# A nanobody against a bacterial polymerase beta nucleotidyltransferase domain-containing protein

Target sequence: MQIRERDLKILQAIFSRFASVRRVLLFGSRATGTARRASDIDLAVVAPEMSPSEWTELAEQVEESSIIYRIDLVRLDTLPEGTLKEYILREGIPIYQAGES

Starting nanobody: QVQLVESGGGLVQPGGRLRLSCAASGFTSIILAMQWYRQSPGTERELVAAIGLVVGITDYGDSVKGRFTISRDNAKTTVYLEMNSLKPEDTATYYCSAVDFSGRYWGRGTQVTVSS

The site joins the target's N-terminal stretch (M1 to L8) with strand residues L26, I41 and I93 to Q97. Numbering is sequential along each chain, not by an antibody scheme. All structures and binding outcomes here are computed, with no measurements behind them. Each mutant is built on the running best, initially the starting nanobody, and compared with it.

## CDR3 and the target's N-terminus

What do S102I and R104Y do to predicted affinity, given that S102 hydrogen-bonds to the target's M1 backbone and R104 grazes target R30 and I93?

They lower it sharply. The mutant cannot be placed reliably. Isoleucine has no hydroxyl for that bond, but either swap could be responsible.

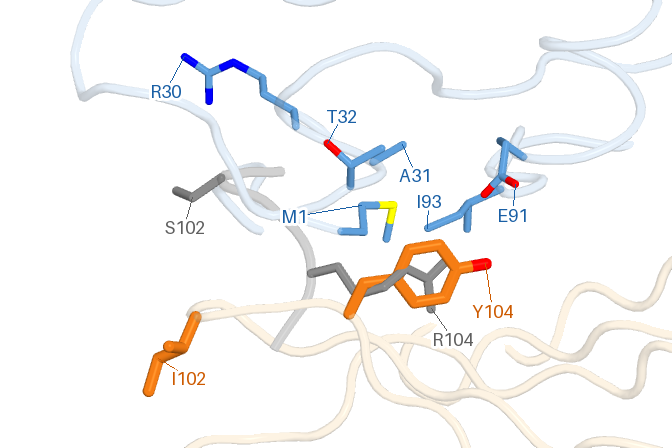
S102I and R104Y near target M1, R30 and I93, with old side chains gray, new ones orange and target residues blue. Only one of the repeated predictions is pictured each time, with dashes for its possible hydrogen bonds; a bond that most other predictions lack is treated as absent in the text.

True or false: F101L with G103D would favor predicted binding. F101 nestles among target I3, L8, L26, I41 and I95, while G103 brushes target R30.

False; the pair strongly disfavors it, and no dependable pose emerges. Leucine may underfill the hydrophobic pocket, though the aspartate could also matter.

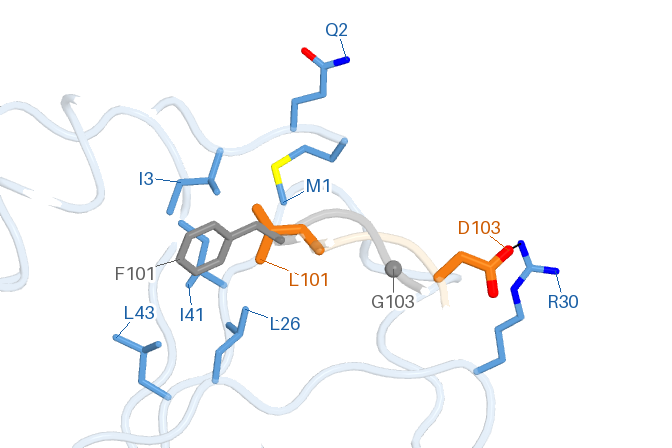
F101L and G103D near target I3, L26, R30 and I41.

Would S29F with G103I be a predicted gain or loss? In CDR1, S29 hydrogen-bonds to the target's I3 backbone; G103 skims target R30.

A large loss, with the binding position left uncertain. Phenylalanine cannot make serine's bond, a plausible cause that the second swap leaves unproven.

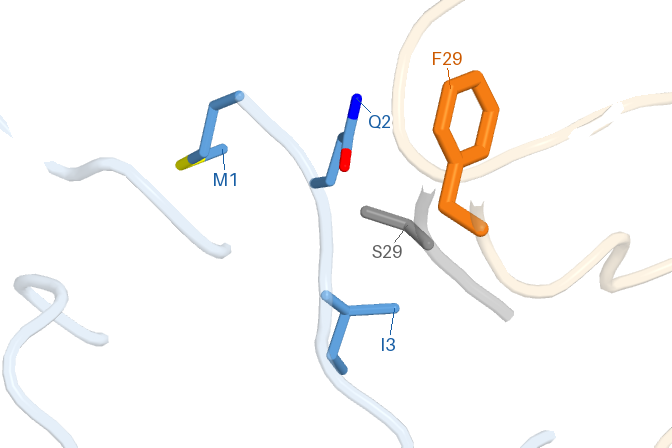
S29F near target M1, Q2 and I3.

## Around the target's I93–Q97 strand

What do I57F and G103Y do to predicted affinity? I57, in CDR2, lightly touches target R23, P94 and Q97, and G103 lightly touches target R30.

They raise it, and this mutant becomes the running best. F57 rests against target P94, while Y103 finds no lasting contact. Aromatic rings pair well with proline, which may explain the gain.

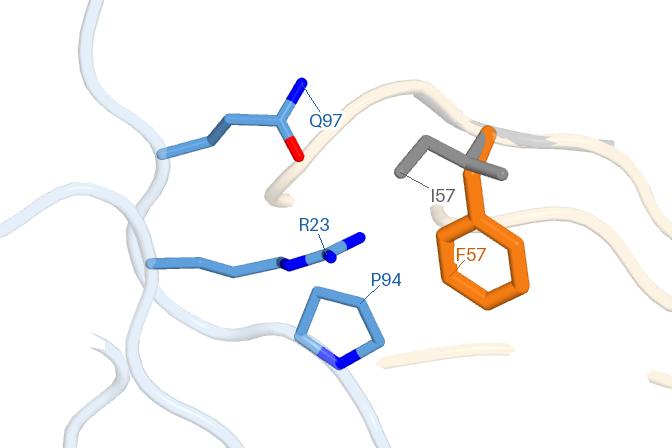
I57F near target R23, P94 and Q97.

True or false: L32P with D100Y would favor predicted binding. L32, in CDR1, leans on target I93 and I95; D100 grazes target L26.

False; binding is heavily disfavored, and the model settles on no clear arrangement. Proline may strip away hydrophobic contact or distort the loop, but tyrosine's share is unknown.

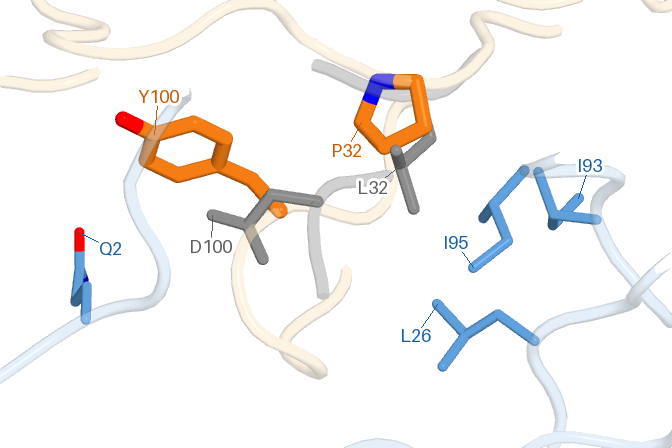
L32P and D100Y, laid onto the earlier design's pose, near target L26, I93 and I95.

Would Y103G, restoring glycine where tyrosine has no stable target contact, be a predicted gain or loss?

A gain, giving a new running best that differs from the start only by I57F. G103 has no stable contact either. Binder T28 loses a hydrogen bond to target Q2, but S29 now bonds to the target's M1 and I3 backbones and lies against I3. The benefit seems indirect, and the earlier gain evidently comes from F57.

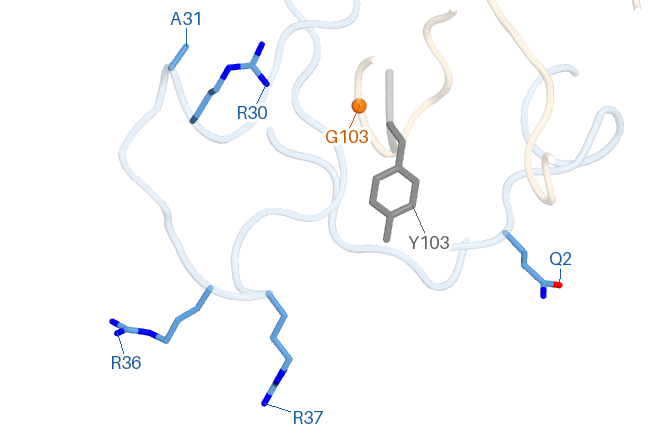
Y103G near target Q2, R30 and A31.

## CDR1 and neighboring CDR3 residues

What does S102R do to predicted affinity, now that S102 only brushes target M1?

It lowers it steeply. R102 presses against M1 and bonds to its backbone, but binder S29 loses its own M1 bond, and I30 loses its backbone bond to target I3 and its contact with E5. The long side chain appears to unseat CDR1.

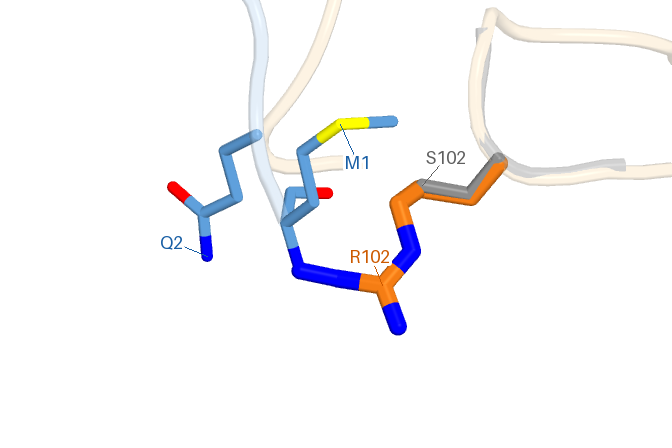
S102R near target M1 and Q2.

True or false: T28L with S29R would favor predicted binding. T28 contacts target Q2 and bonds to R4 through backbone; S29 bonds to the target's M1 and I3 backbones.

False; it is strongly disfavored. L28 hardly reaches Q2. R29 keeps the M1 bond and meets Q2, but neither it nor binder I30 bonds to I3. Larger side chains probably hinder the close approach of the two backbones.

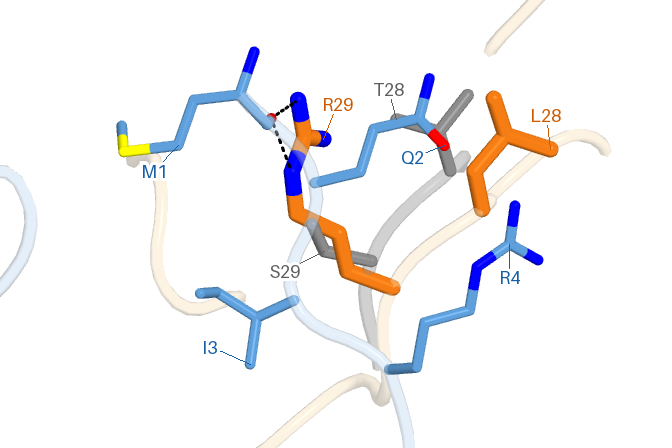
T28L and S29R near target M1, Q2, I3 and R4.

Would L32A be a predicted gain or loss, with L32 sitting against target L26 and I95?

A large loss, with no trustworthy pose. Since this swap stands alone, leucine's side chain matters; alanine is presumably too short to cover these hydrophobic residues.

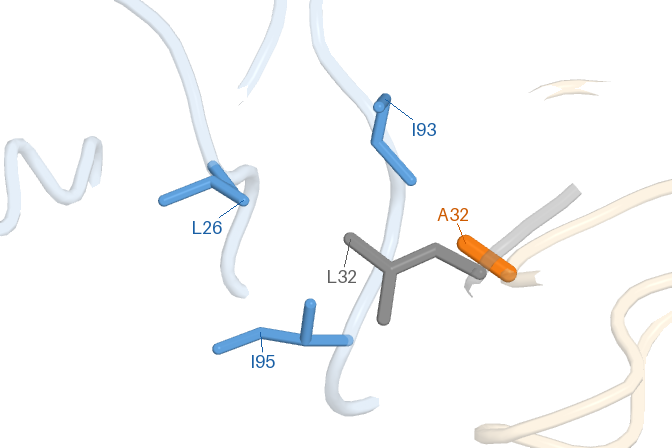
L32A near target L26, I93 and I95.

What do S29D and I30P do to predicted affinity? S29 bonds to target M1 and I3; I30 pairs its backbone with I3 and contacts E5 and L8.

They lower it greatly. The binder shifts, leaving D29 grazing target Q2 and R4, and P30 against R4 and E5. The bonds to M1 and I3 disappear. Proline lacks a backbone NH, which may contribute alongside the loss of serine.

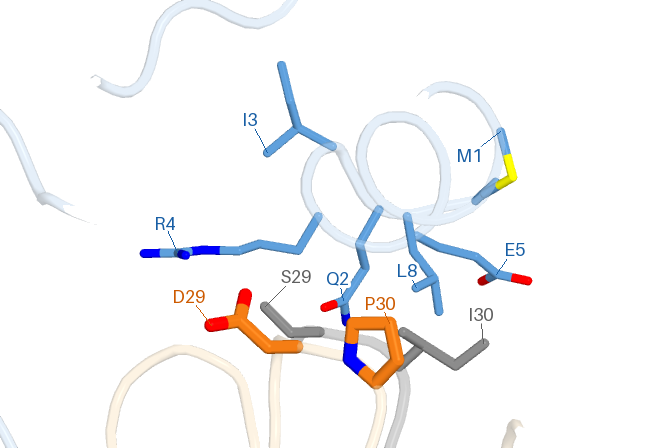
S29D and I30P near target M1, I3, R4 and E5.

True or false: L32I with R104N would favor predicted binding. L32 contacts target L26 and I95, while R104 skims target E91 and I93.

False; the pair disfavors it severely, and placement becomes unreliable. Isoleucine's different branching may fit poorly, or the lost arginine may matter.

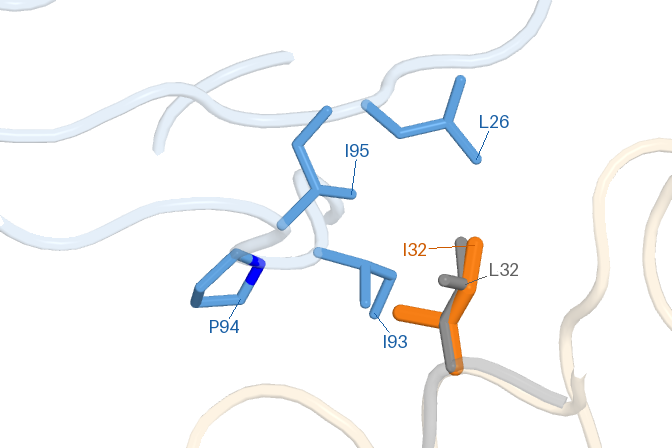
L32I, laid onto the earlier design's pose, near target L26, I93 and I95.

## CDR2 and target P94

Would G52N with F57Q be a predicted gain or loss? G52 has no lasting target contact, and F57 lies against target P94.

A gain, and both swaps enter the running best. N52 hydrogen-bonds to the P94 backbone, while Q57 only brushes target P94 and Q97. Binder V54 picks up target I95 as V55 releases it, and I30 leaves target L8. The new bond may outweigh the lost ring contact, though the swaps are not separated.

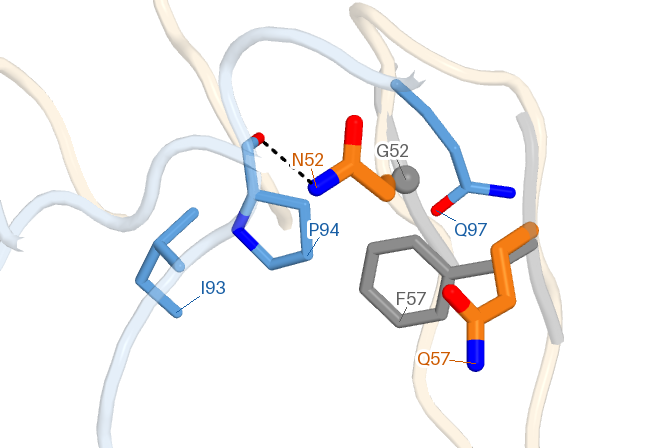
G52N and F57Q near target I93, P94 and Q97.

What do S29G and N52Y do to predicted affinity, given S29's bonds to target M1 and I3 and N52's bond to target P94?

Nothing meaningful, so the running best stays. G29 has no steady contact, and binder T28 and I30 lose their bonds to the target's N-terminus. Y52 lies against target I93 and P94, and binder V55 gains target I95 and Q97. Added packing may offset the missing hydrogen bonds.

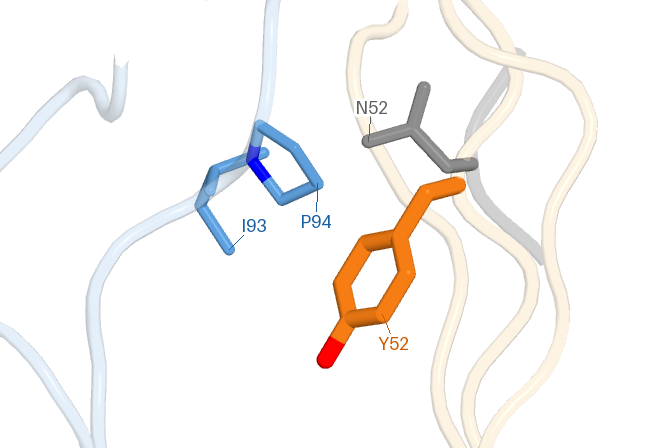
N52Y near target I93 and P94.

## The hydrophobic pocket and its rim

True or false: D100P with S102E would favor predicted binding. D100 just reaches target L26, and S102 just reaches target M1.

False; it is disfavored by a wide margin. P100 still grazes L26, and E102 lies against M1. Binder T28 and L32 add contacts, but F101 loses target I95. Either swap might disturb how CDR3 presents F101, though the contacts hardly explain so large a drop.

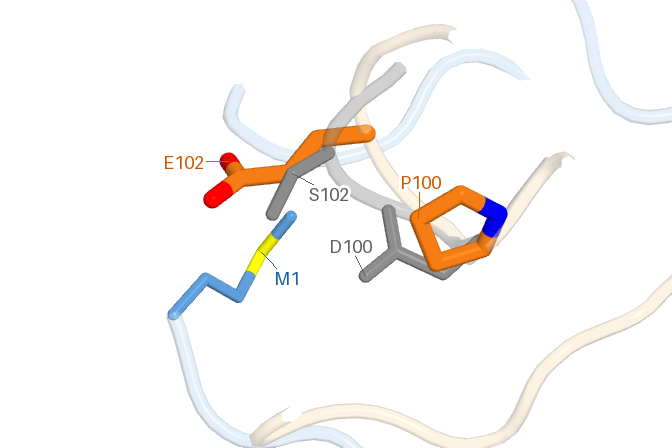
D100P and S102E near target M1.

Would V99I with F101Y be a predicted gain or loss? V99 rests on target I93, and F101 fills the pocket of target I3, L8, L26, I41 and I95.

A large loss. I99 keeps I93. Y101 bonds to the target's D40 backbone and gains M1 and R30, but leaves L8, I41 and I95, while binder T28 and S29 lose their M1 bonds. The hydroxyl may draw the ring out of position, although V99I could contribute.

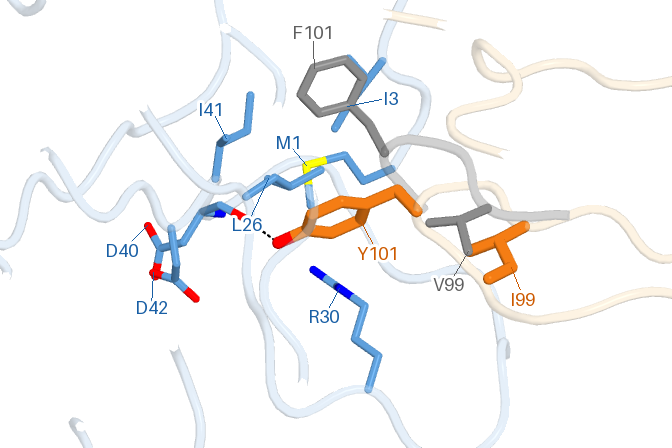
V99I and F101Y near target I3, L26, D40 and I41.

What does S29G alone do to predicted affinity, with S29 bonding to the target's M1 and I3 backbones?

It lowers it. G29 merely brushes I3, and binder T28 loses its M1 bond, though S102 gains one. Serine's hydrogen bonds seem valuable, which suggests that Y52 compensates for their absence in the earlier pair.

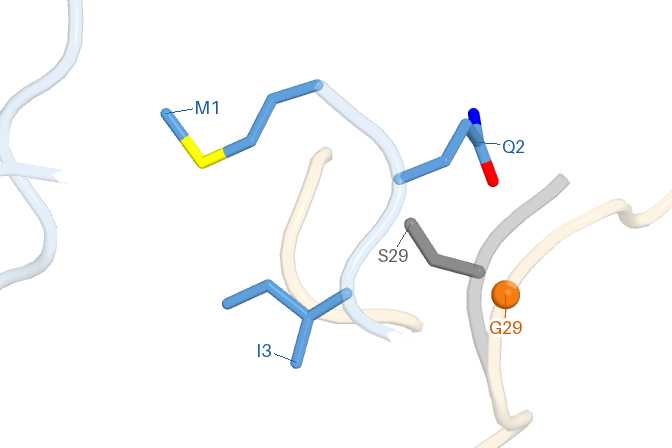
S29G near target M1, Q2 and I3.

## The whole interface

The overall best carries G52N and I57Q. It is predicted to bind far better than the start, with a confidently modelled interface.

Final sequence: QVQLVESGGGLVQPGGRLRLSCAASGFTSIILAMQWYRQSPGTERELVAAINLVVGQTDYGDSVKGRFTISRDNAKTTVYLEMNSLKPEDTATYYCSAVDFSGRYWGRGTQVTVSS

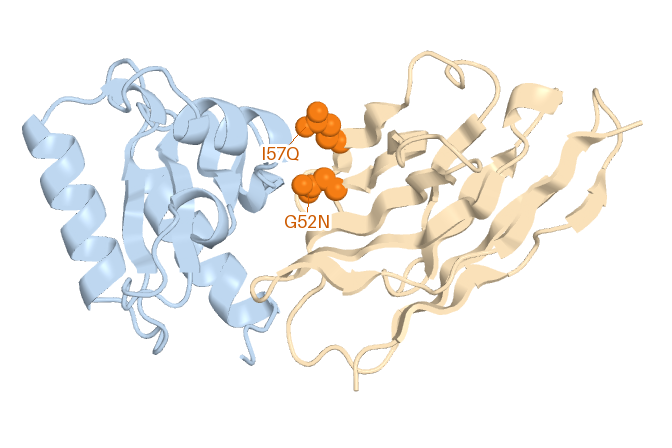
The final complex, with the target pale blue, the binder pale orange and side chains that differ from the start as orange spheres.

The predictions favor a hydrophobic center: binder F101 in the target's I3, L8, L26, I41 and I95 pocket, with L32 against I95, V99 against I93, and V54 and V55 covering L8 and P94 to Y96.

At the target's N-terminus, they favor hydrogen bonds from binder T28, a small polar S29 and the I30 backbone. Near target P94, asparagine at binder 52 paired with glutamine at 57 works well, and tyrosine at 52 looks promising.

They argue against shortening L32, removing serine at 29, or placing arginine at 102 or tyrosine at 103. Other bulky residues at 29 or 102, replacements for F101, and prolines at 30, 32 or 100 also fare badly, though only in paired swaps.